# Reading a Nanobody Interface on a TIGR04076 Family Protein, Swap by Swap

The target is a bacterial TIGR04076 family protein, and the binder is a nanobody, a single antibody domain that reaches its target mainly through three loops, CDR1 to CDR3. Residues are numbered sequentially along each chain, not by an antibody scheme.

Target sequence: MAKDPGIGYRVMATIIGAKGTCSAGHEVGESFEISCHNSGGLCGFFYHDIFPSLSTFQFGGSLPWWEGDTISLQCPDSDNLVTLKLERSERK

Starting nanobody: QVQLVETGGGLVQAGGSLRLSCATSGFTLEKAVLGWYRQAPGKERELVASITDNGNAYYADSVKGRFTISRDNAKNTISLEMNSLKPDDTAVYYCNIDDVGYYGRSNWGQGTQVTVSS

Predicted structure:
Amino acid sequence: MAKDPGIGYRVMATIIGAKGTCSAGHEVGESFEISCHNSGGLCGFFYHDIFPSLSTFQFGGSLPWWEGDTISLQCPDSDNLVTLKLERSERK
Amino acid sequence: QVQLVETGGGLVQAGGSLRLSCATSGFTLEKAVLGWYRQAPGKERELVASITDNGNAYYADSVKGRFTISRDNAKNTISLEMNSLKPDDTAVYYCNIDDVGYYGRSNWGQGTQVTVSS
């Protein structure tokens, strides 16, 4: 069982929208902590797809089109199109 | 270039109603997830309601049945009708656009204070 070493920023994930029903059972309003060591229970396909963004985000990086400490990502299942918001904050 | 402006906040007695409005510019609202969030003093910002481009709406359990989110893409506005207000609804309310295309942008307004007195 993997342990989360608590490095980098704390990242909270919230499911903020969906066009249909997620086959992995994610529901809008669901919120959980996520990191490179802890999927937080996110669907494996979604977690895999977002990992490059998550790792950049968790460790304080940015891309030219990101602003601030909040980003949005979408599930590769385009039919149901679950939308995830990540928010980062300093760990205490 | 990108702007969100909230209006409609204020002081209201418990049981009263308010309608928040968010004027948006510099966005294409199609395919965006639009939302209202609130932050009470000493608490984390929380999702209150969201709406997708196909009209699917979500409401937090604490506001379900009392609040209604809507979007008007032609007028570039997002609204939150708030009825049967309670003191626990006191917070700064923010509108938010999550443009999740290539850019993955998440943009916030400045916030509008809602205060519900008992």

Both the poses and the verdicts below come from computation; nothing here has been measured in a laboratory.

In the starting model, CDR2 runs along the target's Ile16 to Lys19. Ser50 hydrogen-bonds to the backbone of Ile16, Asp53 forms a salt bridge with Lys19, and Asn54 and Asn56 hydrogen-bond to backbone in the same stretch. Tyr58 covers Val28 and Gly29. CDR3 lies over the strand from Thr70 to Gln74: Asp98 pairs with Lys85, Val100 touches Gln74 and Thr83, and Tyr103 rests against Trp65. From CDR1, Val33 contacts Ile16 and Thr83.

Each round applies one or more swaps to the template, the best design so far. A variant replaces the template only if it is predicted to do better.

## Round 1: Ser50Arg + Asp53Thr + Asp98Glu + Gly104Asp

Together, these four swaps are expected to reduce affinity, so the starting design remains the template. In it, Ser50 bonds to the backbone of Ile16, Asp53 and Asp98 form salt bridges with Lys19 and Lys85, and Gly104 shares a backbone-to-backbone hydrogen bond with Ser72. The variant's own pose is too uncertain to show which of these survive. One plausible problem is Arg50, a long, charged side chain where a small one sat beside Ile16. The round cannot separate its effect from the other three.

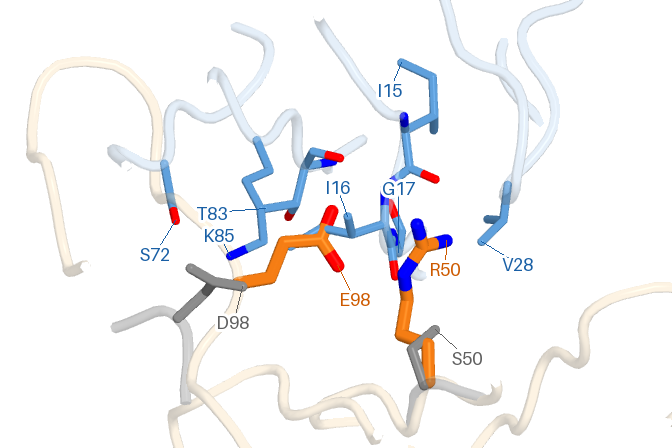
Ser50Arg and Asp98Glu laid onto the earlier pose, near the target's Ile16, Thr83 and Lys85; old side chains are gray, new ones orange and target residues blue. Throughout, dashed lines are the polar contacts of just the one model drawn; some don't hold up in repeat predictions, and the text doesn't count them.

## Round 2: Tyr58Leu + Asn96Tyr + Gly104Trp + Asn107Lys

Predicted affinity falls with this set, and the template is unchanged. Before the swaps, Tyr58 covers Val28 and Gly29, Asn96 hydrogen-bonds to Lys85, and Gly104 pairs with Ser72 through backbone. Asn107 lies near Glu67 with little contact. No dependable new contacts can be read. Leu58 lacks the aromatic ring of tyrosine, which may weaken the cover over Val28 and Gly29. Lys107 brings a positive charge close to the negative Glu67, attractive on paper, yet the set as a whole still loses.

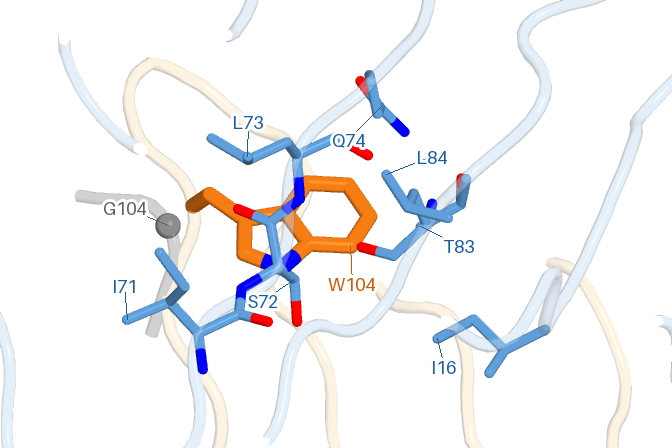
Gly104Trp laid onto the earlier pose, near the target's Ser72, Leu73 and Gln74.

## Round 3: Asp53Ser + Tyr103Leu

This pair is predicted to destabilize the complex, and the template holds. Asp53 is the CDR2 partner of Lys19, while Tyr103, in CDR3, rests against Trp65. The model does not settle on a trustworthy arrangement for the variant. Serine has no charge to offer Lys19 and leucine no aromatic ring to offer Trp65, so either loss, or both, could plausibly contribute.

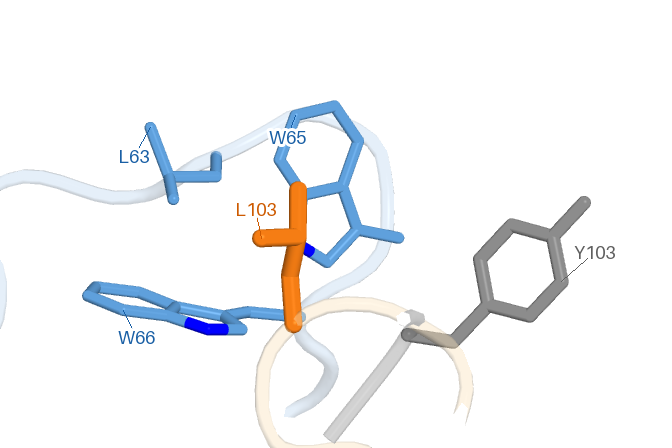
Tyr103Leu laid onto the earlier pose, near the target's Leu63, Trp65 and Trp66.

## Round 4: Val33Ser + Ser106Arg

The two swaps are expected to reduce affinity, so neither is kept. Val33 makes a greasy contact with Ile16 and Thr83, which the smaller, polar serine is less suited to make. Ser106 touches Thr70 and hydrogen-bonds to Lys85. An arginine there sets positive charge near positive charge, a likely source of repulsion. Since the new pose is unreliable, that remains an inference, and the share owed to each swap is unknown.

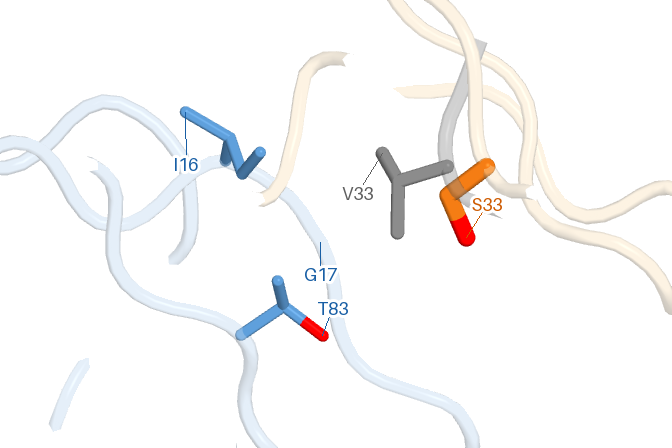
Val33Ser laid onto the earlier pose, near the target's Ile16, Gly17 and Thr83.

## Round 5: Val33Asn + Asn54Thr

Predicted affinity falls again, and the starting design is still the template. Position 33 faces Ile16 and Thr83, and Asn54 both touches Lys19 and hydrogen-bonds to its backbone. What replaces those contacts cannot be read with confidence. Asparagine is polar where valine is hydrophobic, probably a poor trade beside Ile16. The threonine at position 54 may matter too; this round does not tell them apart.

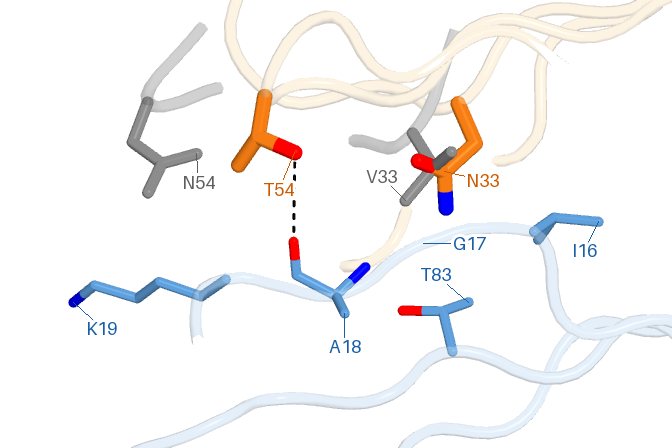
Val33Asn and Asn54Thr, near the target's Ile16, Ala18, Lys19 and Thr83.

## Round 6: Asn54Glu + Gly104Asn

This pair is predicted to stabilize the complex, and both swaps enter the template. Glu54 keeps its contact with Lys19 and adds a salt bridge to it, a natural match of opposite charges. Asn104 hydrogen-bonds to Trp65 and Trp66 and to the backbone of Ser72, where glycine had only its own backbone to offer.

The gains have a cost: Asp53 loses its salt bridge with Lys19, and Asn56 loses its hydrogen bonds to the backbone of Ala18 and Lys19. Elsewhere, Asn107 now hydrogen-bonds to Glu67. The credit belongs to the pair, as neither swap is tried alone.

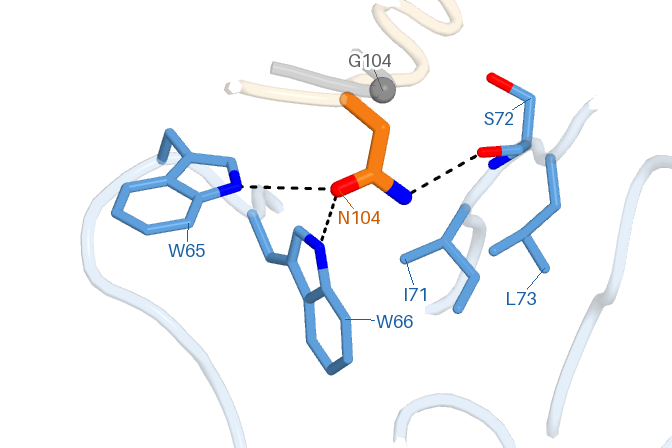
Gly104Asn, near the target's Trp65, Trp66 and Ser72.

## Round 7: Ser50Thr + Gly55Leu + Val100Pro + Asn104Gln

The set is expected to enhance affinity, and all four swaps join the template. Thr50 keeps the hydrogen bond to the backbone of Ile16 and also packs against that residue, plausibly through the methyl group that serine lacks. Pro100 holds on to Ser72, Leu73 and Gln74 and adds Thr83. Gln104 exchanges the bonds to Trp65 for one to Ser53, keeps Trp66, and pairs with Ser72 backbone to backbone.

Leu55 has no steady contact with the target, just like the glycine before it. Farther out, the binder's Glu44 gains a salt bridge with the target's Arg10, while Leu47 lets go of Ile16. Which swaps matter most stays open.

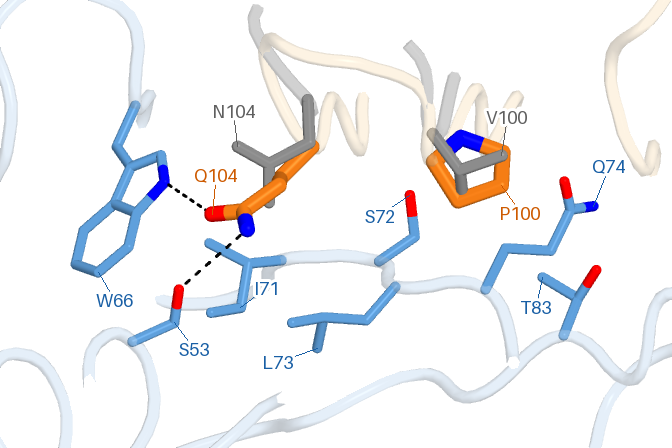
Val100Pro and Asn104Gln, near the target's Ser53, Trp66, Ser72, Leu73 and Thr83.

## Round 8: Tyr58His + Pro100Phe

Predicted affinity falls sharply, and the template from the previous round stands. Tyr58 covers Val28 and Gly29; Pro100 lies against Ser72, Leu73, Gln74 and Thr83. The model offers no secure replacement for either set of contacts. Phenylalanine is bulkier than proline and may not fit a spot already in close contact with four target residues. Histidine may add to the damage, so Phe100 cannot take all the blame.

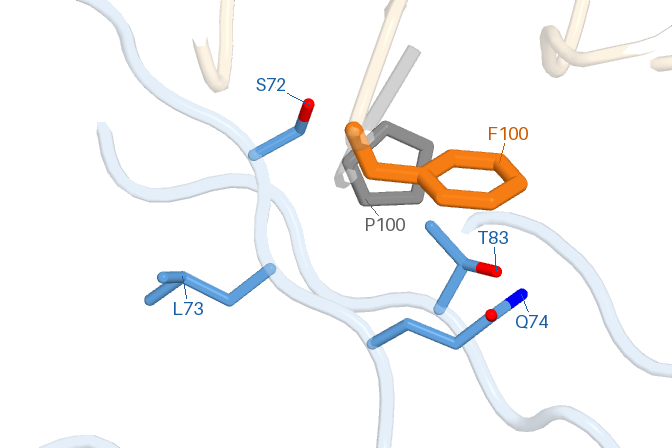
Pro100Phe, near the target's Ser72, Leu73, Gln74 and Thr83.

## Round 9: Val33Gly + Tyr58His + Asp98Ile + Arg105Met

This combination is predicted to destabilize the complex severely, and none of it is carried forward. Val33 and Tyr58 contribute the contacts already described, and Asp98 touches Ile16 and Ser72 while forming a salt bridge with Lys85. Isoleucine has no charge with which to answer that lysine, a probable part of the loss. Arg105 reaches Ser72 through its backbone, so its side chain has no clear role at the interface. With four swaps and an uncertain pose, the individual shares are hidden.

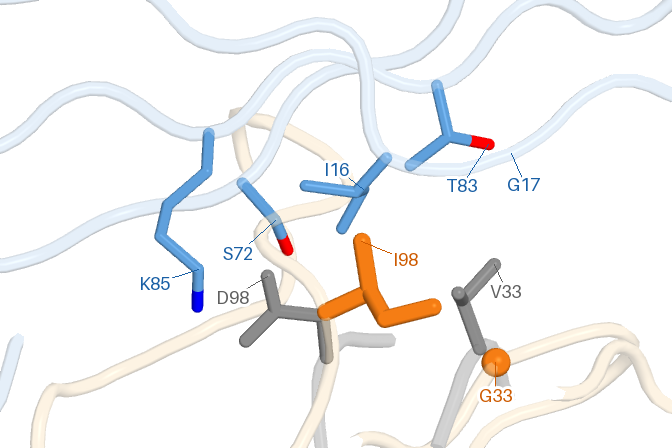
Val33Gly and Asp98Ile laid onto the earlier pose, near the target's Ile16, Thr83 and Lys85.

## Round 10: Tyr58Thr

Predicted affinity falls, and Tyr58 keeps its place in the template. As a single swap, this one gives a cleaner lesson. Thr58 still touches Val28 but no longer reaches Gly29, as might be expected of a smaller side chain without a ring. In CDR3, Gln104 loses its packing on Leu73, and Arg105 loses its backbone hydrogen bond to Ser72.

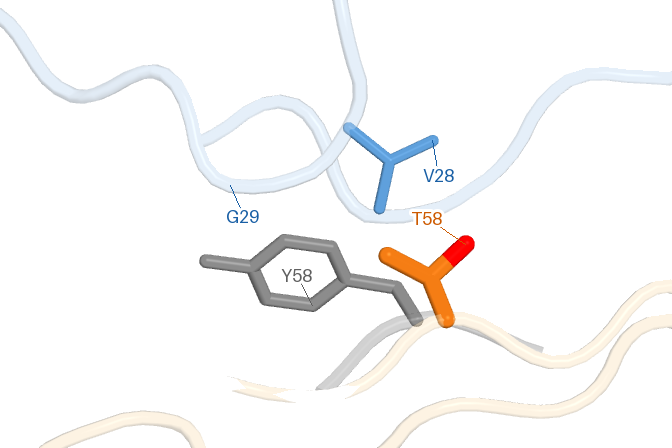
Tyr58Thr, near the target's Val28 and Gly29.

## Round 11: Asn56Asp + Tyr102Phe + Tyr103Val + Ser106Tyr

Together, these swaps are expected to reduce affinity by a large margin, leaving the template as it was. Asn56 has been hydrogen-bonding to the backbone of Ala18, Tyr102 and Tyr103 both rest against Trp65, and Ser106 touches Thr70 and Ile71 while hydrogen-bonding to Thr70 and Lys85. The variant's contacts are not resolved. Tyr106 is far larger than serine and could crowd this well-used position. Val103 also gives up a ring beside Trp65, and nothing here separates the two effects.

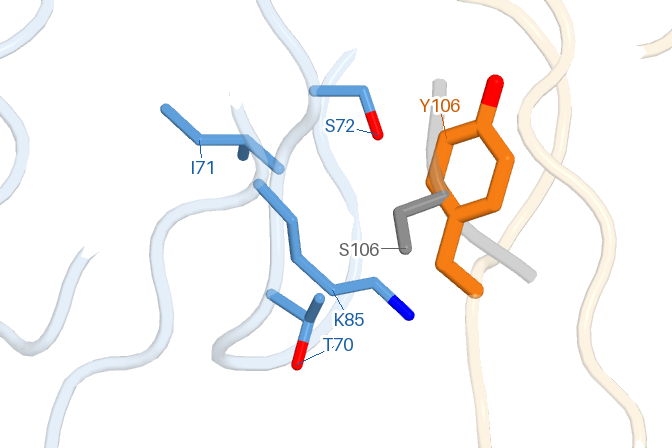
Ser106Tyr, near the target's Thr70, Ile71, Ser72 and Lys85.

## Round 12: Asp99Asn + Pro100Phe

The pair is predicted to weaken binding greatly, and the template does not move. Asp99 has only a marginal contact with Ser72, whereas Pro100 touches four target residues. The larger phenylalanine is therefore the likelier problem, though Asn99 also removes a negative charge and the model's pose is too unsure to settle the matter.

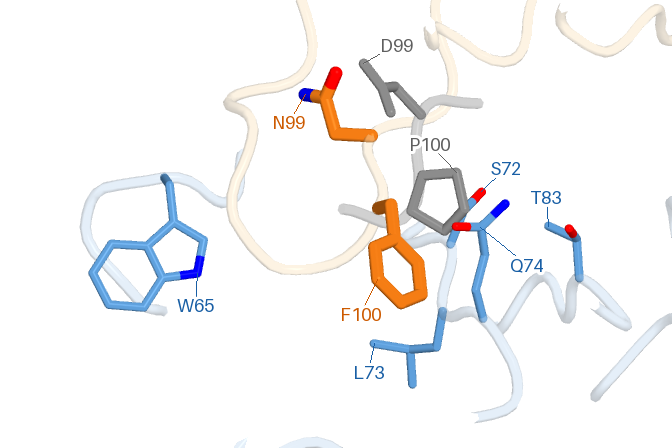
Asp99Asn and Pro100Phe, near the target's Ser72, Leu73, Gln74 and Thr83.

## Round 13: Leu29Ile

Predicted affinity is essentially unchanged, so the template keeps Leu29. This CDR1 position has no steady contact with the target before or after, and the two side chains are alike in size and greasiness. The salt bridge between the binder's Glu44 and the target's Arg10 disappears, with no visible penalty in the prediction.

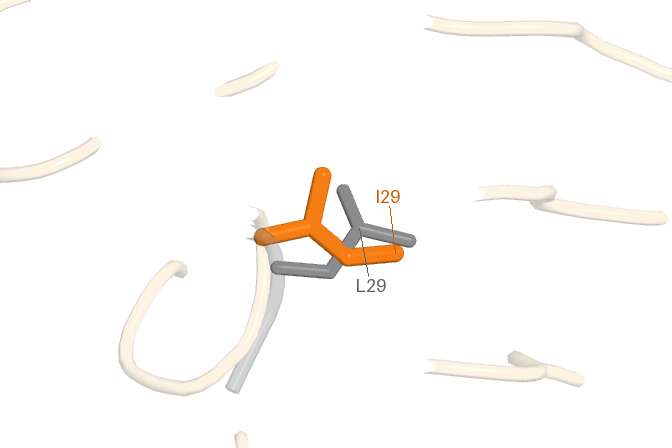
Leu29Ile, with no target residue close enough to be drawn.

## Round 14: Tyr103Trp

This swap leaves predicted affinity about level, and Tyr103 stays. Trp103 still packs against the target's Trp65, and its backbone gains a hydrogen bond to that residue. Meanwhile, Arg105 loses its backbone bond to Ser72. Either aromatic side chain seems able to serve here.

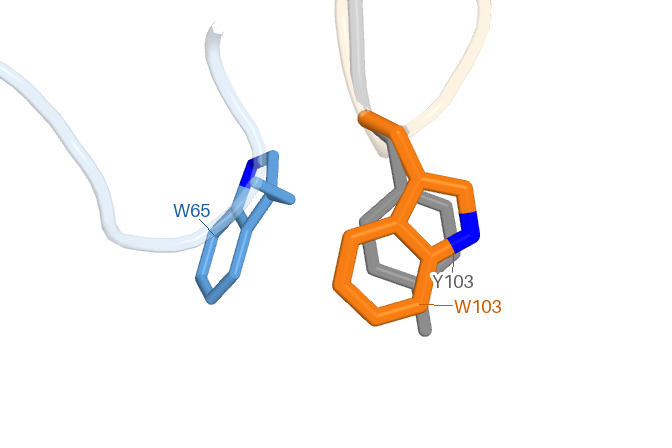
Tyr103Trp, near the target's Trp65.

## Round 15: Thr50Trp + Tyr58Trp + Asn96Gln + Pro100Phe

Predicted affinity drops steeply, and the template survives intact. Thr50 has been bonding to the backbone of Ile16 and packing against it, Tyr58 covering Val28 and Gly29, Asn96 hydrogen-bonding to Lys85, and Pro100 touching its four neighbors. No reliable new contacts emerge. All four side chains grow, and the interface may lack room for so much added bulk. That Trp58 keeps an aromatic ring does not save the set.

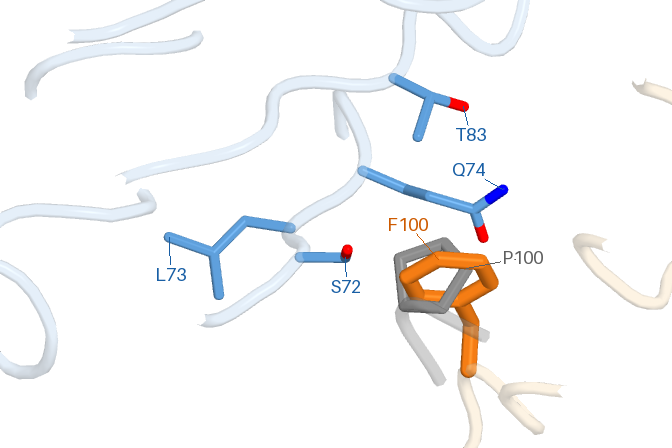
Pro100Phe, near the target's Ser72, Leu73, Gln74 and Thr83.

## Round 16: Val33Glu + Asn56Ile + Tyr103Phe + Ser106His

The set is predicted to destabilize the complex strongly, and the template is retained. Glu33 would put a charge beside Ile16, where valine offered a hydrophobic surface; this is a likely weakness. Ile56 cannot make the side-chain hydrogen bond that Asn56 makes to the backbone of Ala18. Phe103 keeps its ring, and His106 replaces a small serine near Lys85. The pose is unclear, and blame cannot be divided.

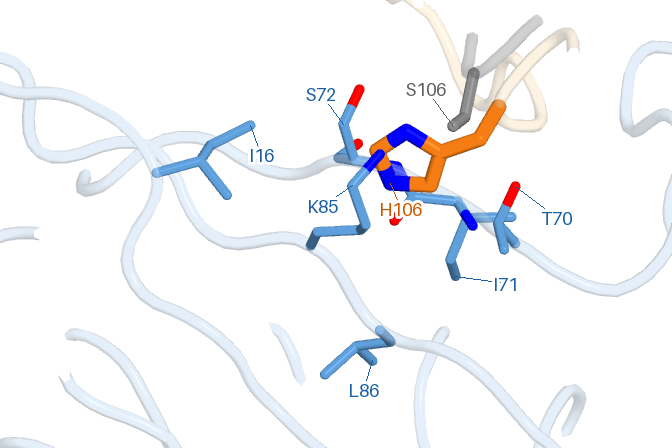
Ser106His laid onto the earlier pose, near the target's Thr70, Ile71 and Lys85.

## Round 17: Lys31Gly

This single swap is expected to enhance affinity, and Gly31 enters the template. Neither lysine nor glycine at this CDR1 position has a steady contact with the target. Asn56 regains its hydrogen bond to the backbone of Lys19, while Glu44 loses its salt bridge with Arg10. These distant changes do not clearly explain the gain.

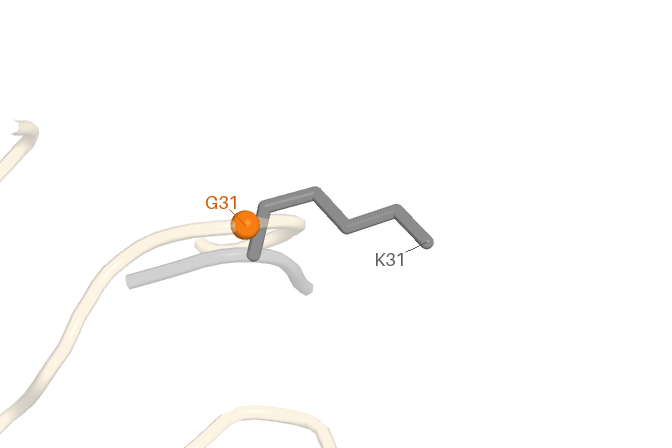
Lys31Gly, with no target residue close enough to be drawn.

## The design that results

The best design carries Lys31Gly, Ser50Thr, Asn54Glu, Gly55Leu, Val100Pro and Gly104Gln relative to the start. Its predicted affinity is far higher than the starting design's, though the modelled interface is held with only moderate confidence.

Final nanobody: QVQLVETGGGLVQAGGSLRLSCATSGFTLEGAVLGWYRQAPGKERELVATITDELNAYYADSVKGRFTISRDNAKNTISLEMNSLKPDDTAVYYCNIDDPGYYQRSNWGQGTQVTVSS

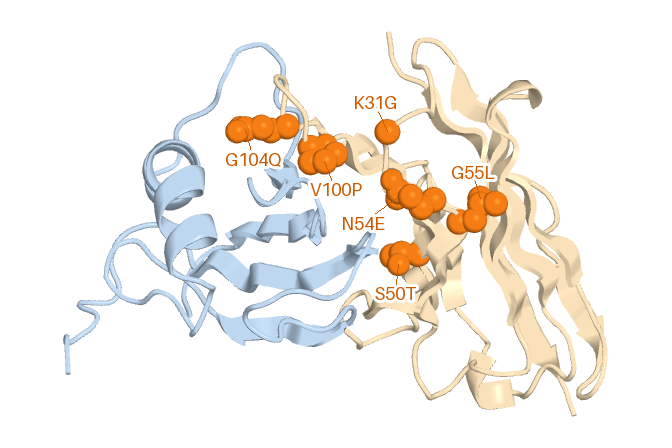
The whole final complex, with the target in pale blue, the binder in pale orange, and the side chains that differ from the start as orange spheres.

## What this target wants from a binder

Along Ile16 to Lys19, the predictions favor a small side chain at position 50 that can bond to the backbone of Ile16: threonine came in with a winning set, while arginine and tryptophan appeared only in losing ones. They favor hydrophobic Val33 too, as serine, asparagine, glycine and glutamate all came with losses, though never alone. Glu54 suits the positive Lys19, though it arrived alongside a swap at 104, and Asn56 suits the nearby backbone.

At Val28 and Gly29, Tyr58 is the best-supported choice, because threonine alone lowered the prediction. Beside Trp65, tyrosine and tryptophan at position 103 look equivalent.

Over the Thr70 to Gln74 strand, the predictions favor compact Pro100 and polar Asn104 or Gln104. Phe100 is worth avoiding: it recurred in heavily losing sets, always with company. Near Lys85, the safer course is to keep Asp98, Asn96 and the small Ser106, and to avoid adding positive charge at 106; the evidence there also comes only from combined swaps.

Finally, a residue without contacts can still matter. Gly31 improved the prediction by itself, while Leu29Ile changed little.